Side-chain replacements in a minibinder against an ESAT-6-like protein

The target is an ESAT-6-like protein with this sequence: MSGDGHIQVTFGAVNEAAMDTDSIAAQIAQQLSDLKAYLAPLVASWSGEASSDFQALQAKWDASANDLNQVLRQISQSLRTAGDNYLNTERSNKQIWG

Its site runs along helices and includes a loop bearing W46. The binder has 87 residues, forming two helices joined by an acidic loop.

The starting design, our first lead: DSEELRKLRDKAVKQMLKFVKSARKLVERVEERVEKVIEEEEDDDDEDEEEEERRKRIKRLLPRAKRALPPLEPELKALRKLIEKLQ

The predicted pose of the binder on its target:
Amino acid sequence: MSGDGHIQVTFGAVNEAAMDTDSIAAQIAQQLSDLKAYLAPLVASWSGEASSDFQALQAKWDASANDLNQVLRQISQSLRTAGDNYLNTERSNKQIWG
Amino acid sequence: DSEELRKLRDKAVKQMLKFVKSARKLVERVEERVEKVIEEEEDDDDEDEEEEERRKRIKRLLPRAKRALPPLEPELKALRKLIEKLQ
């Protein structure tokens, strides 16, 4: 009884936090994918340098969002490494970009 | 034709702002949950060196996640200005 209940709660909370972090990373990636699909008709209606300027800006915020996703995945992997390594630190290959 | 492009532009800016707000809120949720777990580990008397190193790594990564969001806002503002020039 003494001392062990604290550790059990920590393991459950650690796994839940890792799962929440992965879920949030996936949500952000999906929201970005949806945004890009919403923007596609606008981009397609442009031509010339305006389209190029927009694509350059889109690439910049794509890179920022991808960096965020990678950091969130690293946090999740770090949480899992101490607890339950064999249960899968498998990276989900849900890509932000197609 | 000009009015349709303006409507698409305004909608696109609105959706981008909603994305940034949603992403910031989600990252804050990650921070809250992860910090709670880390604080409970710090209070654990039998923490070993491997768990301490993991906790330090996470403490370095959390600020990085929060700092990844601010660059999106200037980029979206730049995009809004570009789109407005098409009018």

All structures and outcomes are computed, not measured: each effect comes from comparing predicted interfaces. Every replacement is made in the binder, and each mutant is built from and judged against the current lead.

Problem: In helix 2, A65 grazes target L68, V71 and L72, while A78 rests on target L57. What does A65->V + A78->L do?

Solution: Predicted binding is essentially unchanged. V65 settles against target L68 and L72, but L78 only brushes L57 and other packing is lost, so gains and losses may cancel.

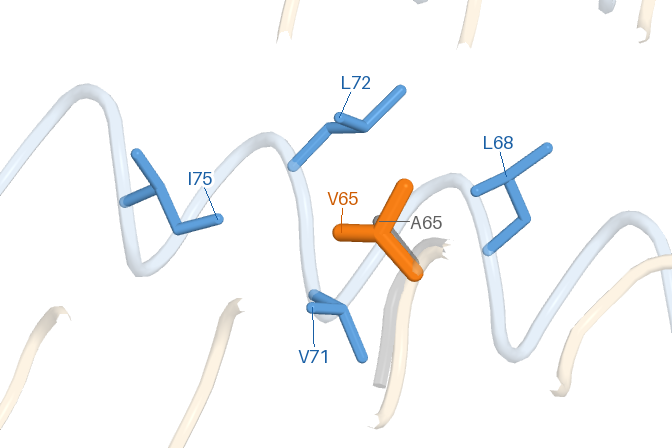
A65->V by target L68, V71, L72 and I75, with the old side chain gray, the new orange and target residues blue. The close-ups each come from a single predicted structure, whose polar contacts are dashed; the discussion ignores those that don't recur across predictions.

Problem: R54, in helix 2, lies against target S78 and A82. How does R54->W fare?

Solution: It ranks about the same. The indole meets target L79 and A82, but binder V34, L79 and L82 lose contacts, perhaps offsetting it.

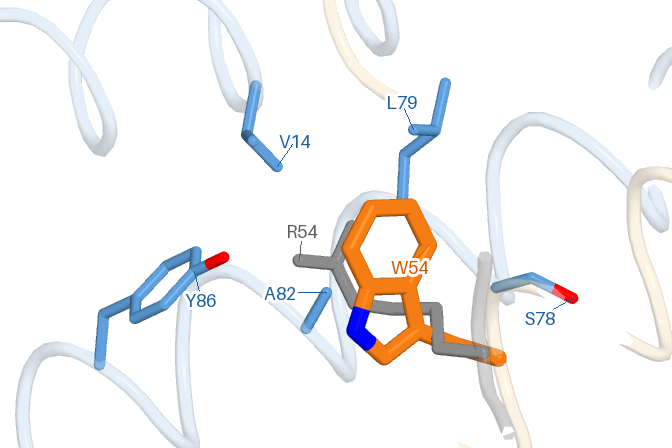
R54->W by target S78, L79 and A82.

Problem: Q15 in helix 1 touches target Y38, and L61 in helix 2 covers target V71, Q74 and I75. What follows from Q15->I + L61->T?

Solution: Predicted binding is weaker. I15 adds target L35, while T61 loses Q74. Polar threonine may suit this greasy patch poorly, but neither replacement is tested alone.

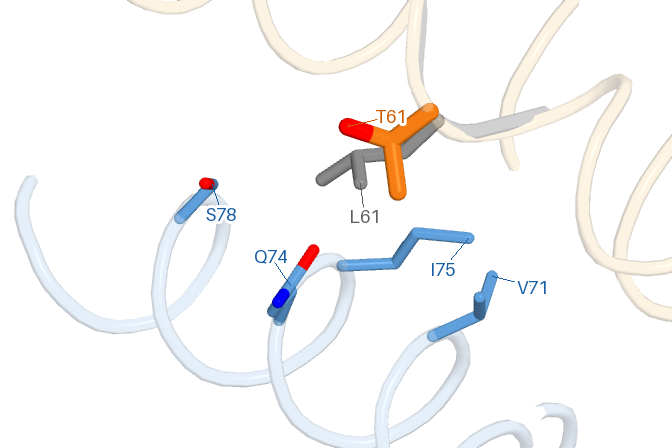
L61->T by target V71, Q74 and I75.

Problem: E51, in helix 2, has no lasting target contact. Does E51->D matter?

Solution: The ranking hardly moves. Aspartate keeps the charge and likewise stays clear of the target.

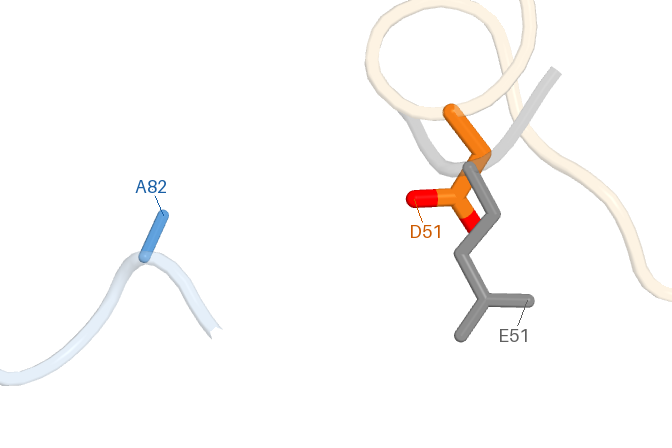
E51->D near target A82.

Problem: Loop residue D46 also lacks a stable contact. What about D46->W?

Solution: Predicted binding stays level. Even this large ring finds no steady partner.

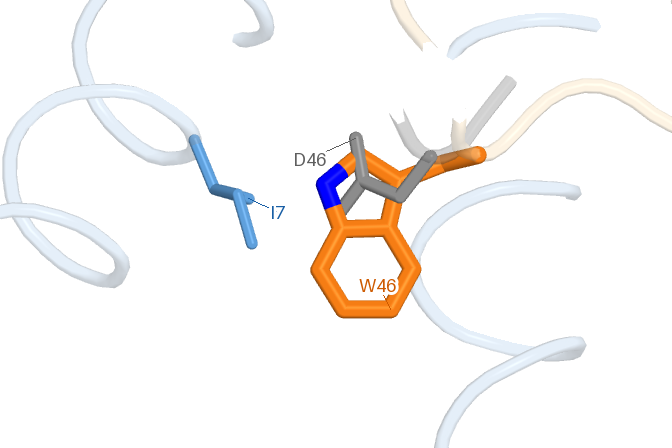
D46->W near target I7.

Problem: R54 meets target S78 and A82, and L62, also in helix 2, meets target I75. What is the effect of R54->H + L62->E?

Solution: The pair is predicted to impair binding. H54 touches target T81 and A82, E62 leaves I75, and neighbouring packing loosens despite new hydrogen bonds to target N85 and Y86. A charge beside hydrophobic I75 is a plausible, unisolated cause.

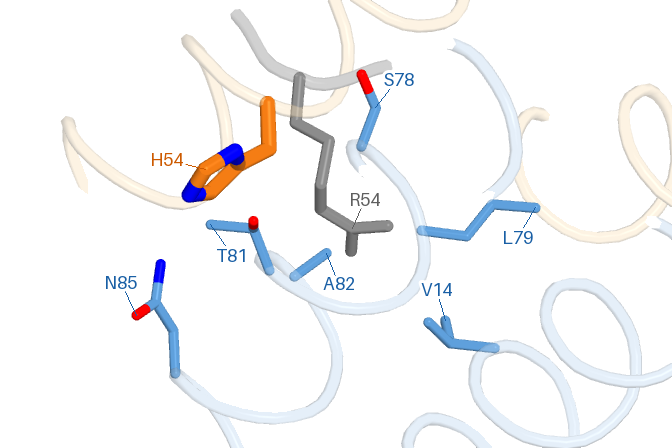
R54->H by target S78, T81 and A82.

Problem: P71, in helix 2, skims target S64. What does P71->L change?

Solution: Very little in predicted binding. Leucine generally suits a helix better, but it too only skims S64.

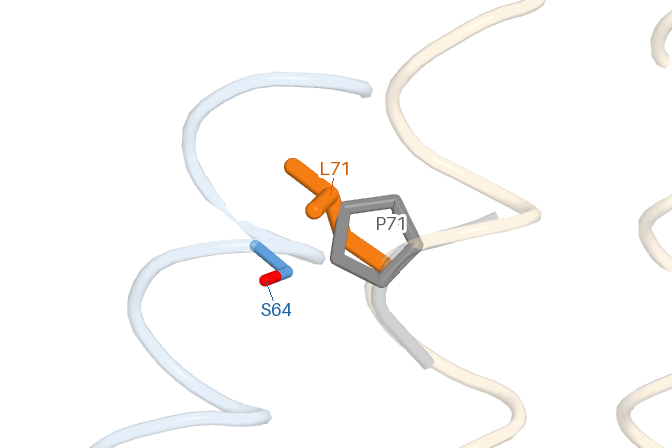
P71->L by target S64.

Problem: How does D46->E fare at the loop position with no steady contact?

Solution: It ranks alongside the current lead. Glutamate just reaches target H6, apparently too lightly to matter.

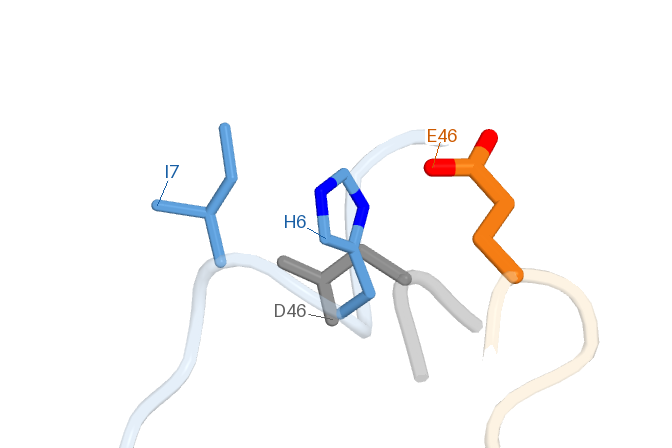
D46->E near target H6 and I7.

Problem: L8, early in helix 1, leans on target L42. What comes of L8->M?

Solution: Predicted binding is about the same. Methionine leans on target P41 instead, exchanging one nonpolar contact for another.

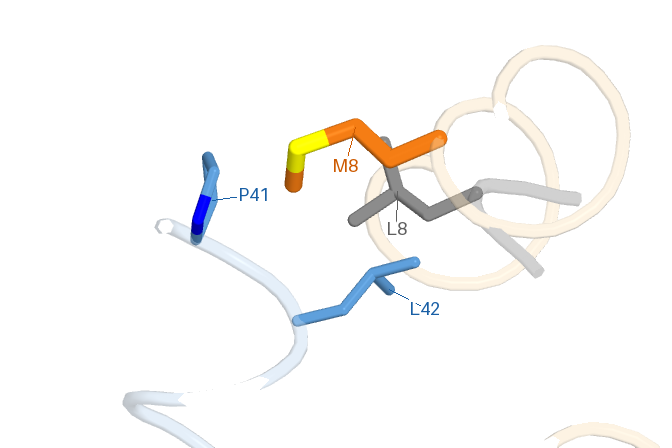
L8->M by target P41 and L42, with the old binder overlaid on the new pose.

Problem: L61 covers target V71, Q74 and I75. What happens with L61->A?

Solution: There is no clear predicted change. Alanine retains only I75, while binder E75 gains a salt bridge to target K60. Lost bulk at 61 therefore seems insufficient to explain the result of Q15->I + L61->T.

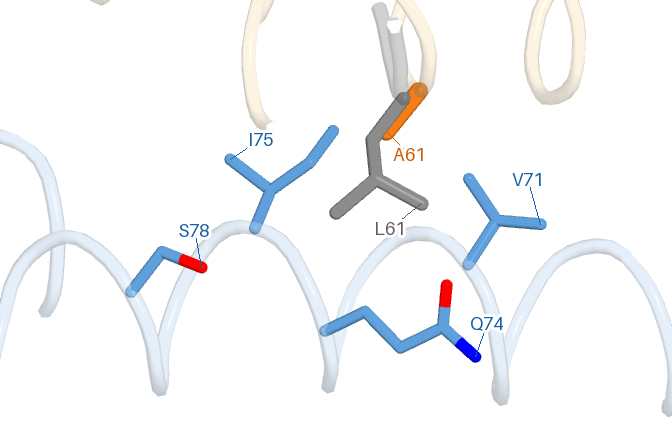
L61->A by target V71, Q74 and I75.

Problem: R54 touches target S78 and A82. E75, in helix 2, touches target K60 and W61 and hydrogen-bonds to the W61 backbone. How does R54->T + E75->D rank?

Solution: About level. T54 keeps both partners, and D75 keeps its own while adding target L57 and a salt bridge to K60. Lost packing on target I75 may offset this.

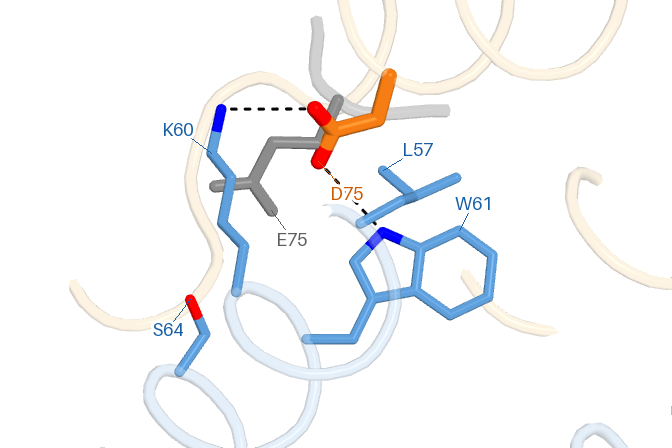
E75->D by target L57, K60 and W61.

Problem: R33, in helix 1, forms a salt bridge with target D20. What does R33->K do?

Solution: It is predicted to improve binding, and this mutant becomes the current lead. Lysine keeps the bridge and also packs against D20. It may fit this acidic spot more snugly, though contacts lost by binder L72 and E75 leave the explanation incomplete.

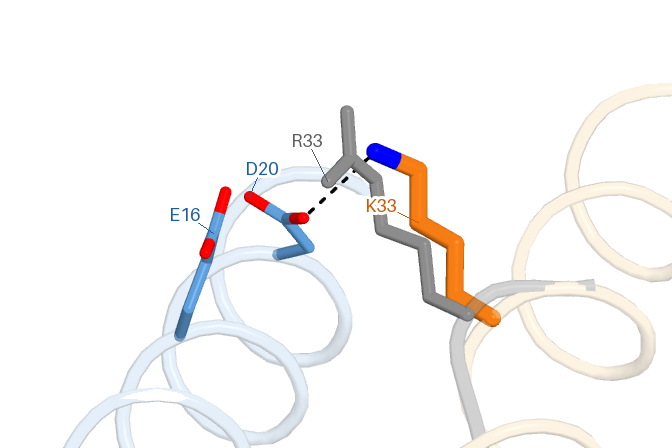
R33->K by target E16 and D20.

Problem: V34 in helix 1 touches target I75, and A68 in helix 2 touches target L68. What follows from V34->L + A68->Y?

Solution: Predicted binding is much weaker. L34 adds target L79 and Y68 spreads over target D67, L68 and V71, but binder R64 loses its salt bridge to D67 and R54 loses a hydrogen bond. Crowding is a possible cause, from either replacement or both.

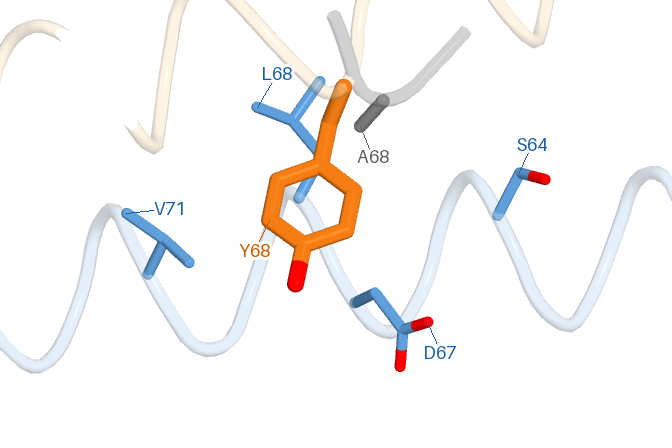
A68->Y by target D67, L68 and V71.

Problem: In the current lead, M16 in helix 1 contacts target L35, L39, F54 and W61. R54 contacts target S78 and L79, hydrogen-bonding to the latter's backbone. What about M16->A + R54->K?

Solution: The mutant ranks worse. A16 keeps only L35, and K54 only S78. Since position 54 tolerated tryptophan earlier, the emptied hydrophobic pocket at 16 is the likelier cause, though it is not isolated.

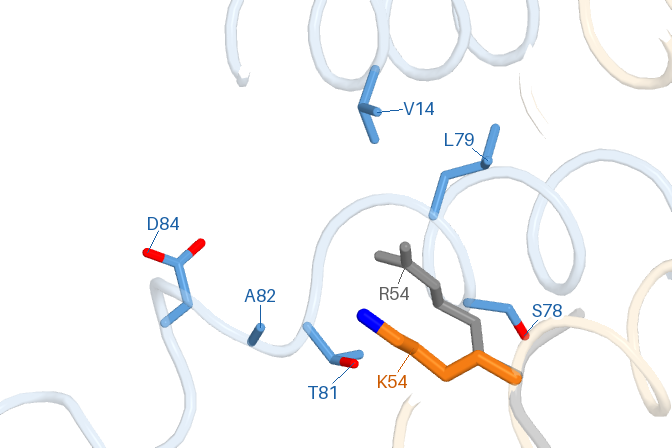
R54->K by target S78 and L79.

Problem: L8 rests on target L42. How does L8->Y fare?

Solution: Predicted binding barely shifts. Tyrosine keeps L42, packs against target Y38 and hydrogen-bonds to its backbone, so extra contacts need not bring a gain.

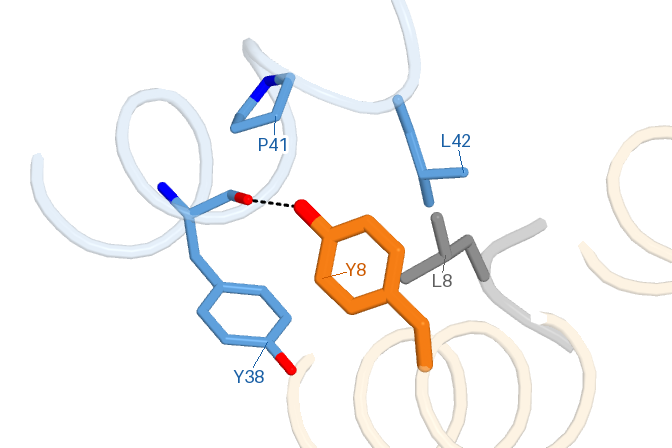
L8->Y by target Y38, P41 and L42.

Problem: F19, in helix 1, sits among target I28, Q31, L32, L35 and W61, while E51 has no steady partner. What is the effect of F19->W + E51->Q?

Solution: Predicted binding is stronger, and this mutant, which retains K33, becomes the current lead. W19 keeps the packing and adds a hydrogen bond to the target I28 backbone, although binder S22 loses its bond to Q31. Q51 remains unengaged. The indole, a large ring with an NH donor, probably drives the gain, but it is not tested alone.

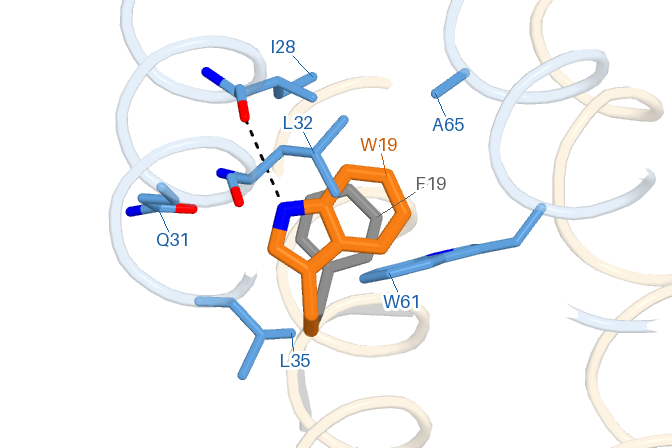
F19->W by target I28, Q31, L32, L35 and W61.

Problem: E75 now lies on target L57 and forms a salt bridge with target K60. What does E75->D do on its own?

Solution: Predicted binding is reduced. D75 holds no steady contact, and binder M16 and W19 lose some packing. Aspartate seems too short in this pose. It did reach K60 alongside R54->T on the starting design, so the effect appears to depend on context.

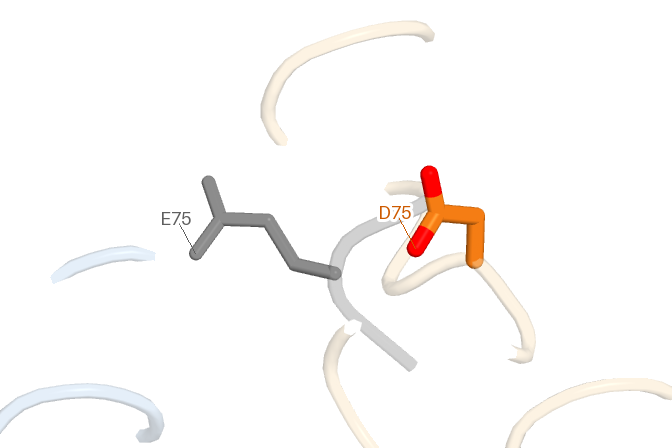
E75->D, with the old binder overlaid on the new pose and no target residue near enough to draw.

Problem: R9, in helix 1, lies against target L42 and W46, while A65 grazes target L68, V71, L72 and I75. What comes of R9->W + A65->G?

Solution: The mutant ranks far worse. The complex cannot be modelled reliably, so contacts offer no explanation. Glycine may destabilize helix 2, or tryptophan may clash near the target loop.

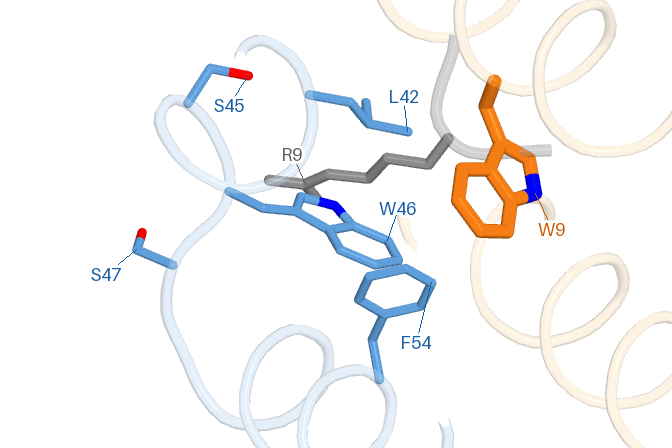
R9->W by target L42, S45 and W46.

The best design overall carries R33->K + F19->W + E51->Q, and its predicted binding is far stronger than at the start: DSEELRKLRDKAVKQMLKWVKSARKLVERVEEKVEKVIEEEEDDDDEDEEQEERRKRIKRLLPRAKRALPPLEPELKALRKLIEKLQ

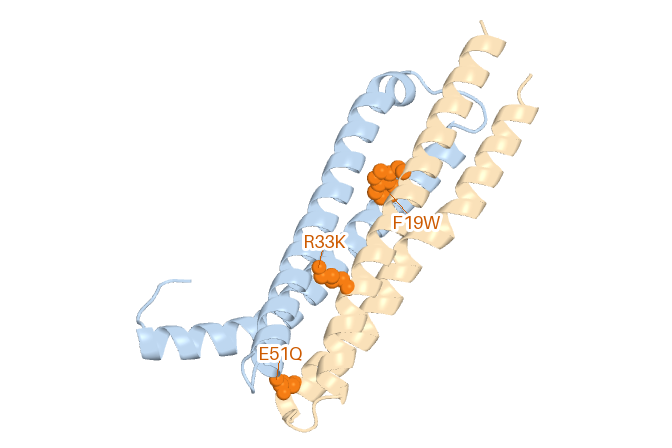
The final complex, with the target pale blue, the binder pale orange and the replaced side chains as orange spheres.

What does this target want? The predictions favor a long hydrophobic face with charged partners along its edges. Binder W19 offers a large ring and a hydrogen bond near target I28, and M16 reaches target L39, F54 and W61. Binder V30, V34, I58 and L62 cover the patch around target L72, I75 and L79, while binder L72 and L79 meet target W61, L57 and F54. For charge pairing, the models favor lysine at 33 facing target E16 and D20 and, in the final pose, glutamate at 75 facing target K60. They also retain binder R64 against target D67.

Binder positions 8, 46, 51 and 71 appear permissive. The predictions caution against shortening E75 in the final design and, from paired replacements only, against added bulk at 34 and 68, alanine at 16, a charge at 62, isoleucine at 15 with threonine at 61, and tryptophan at 9 with glycine at 65.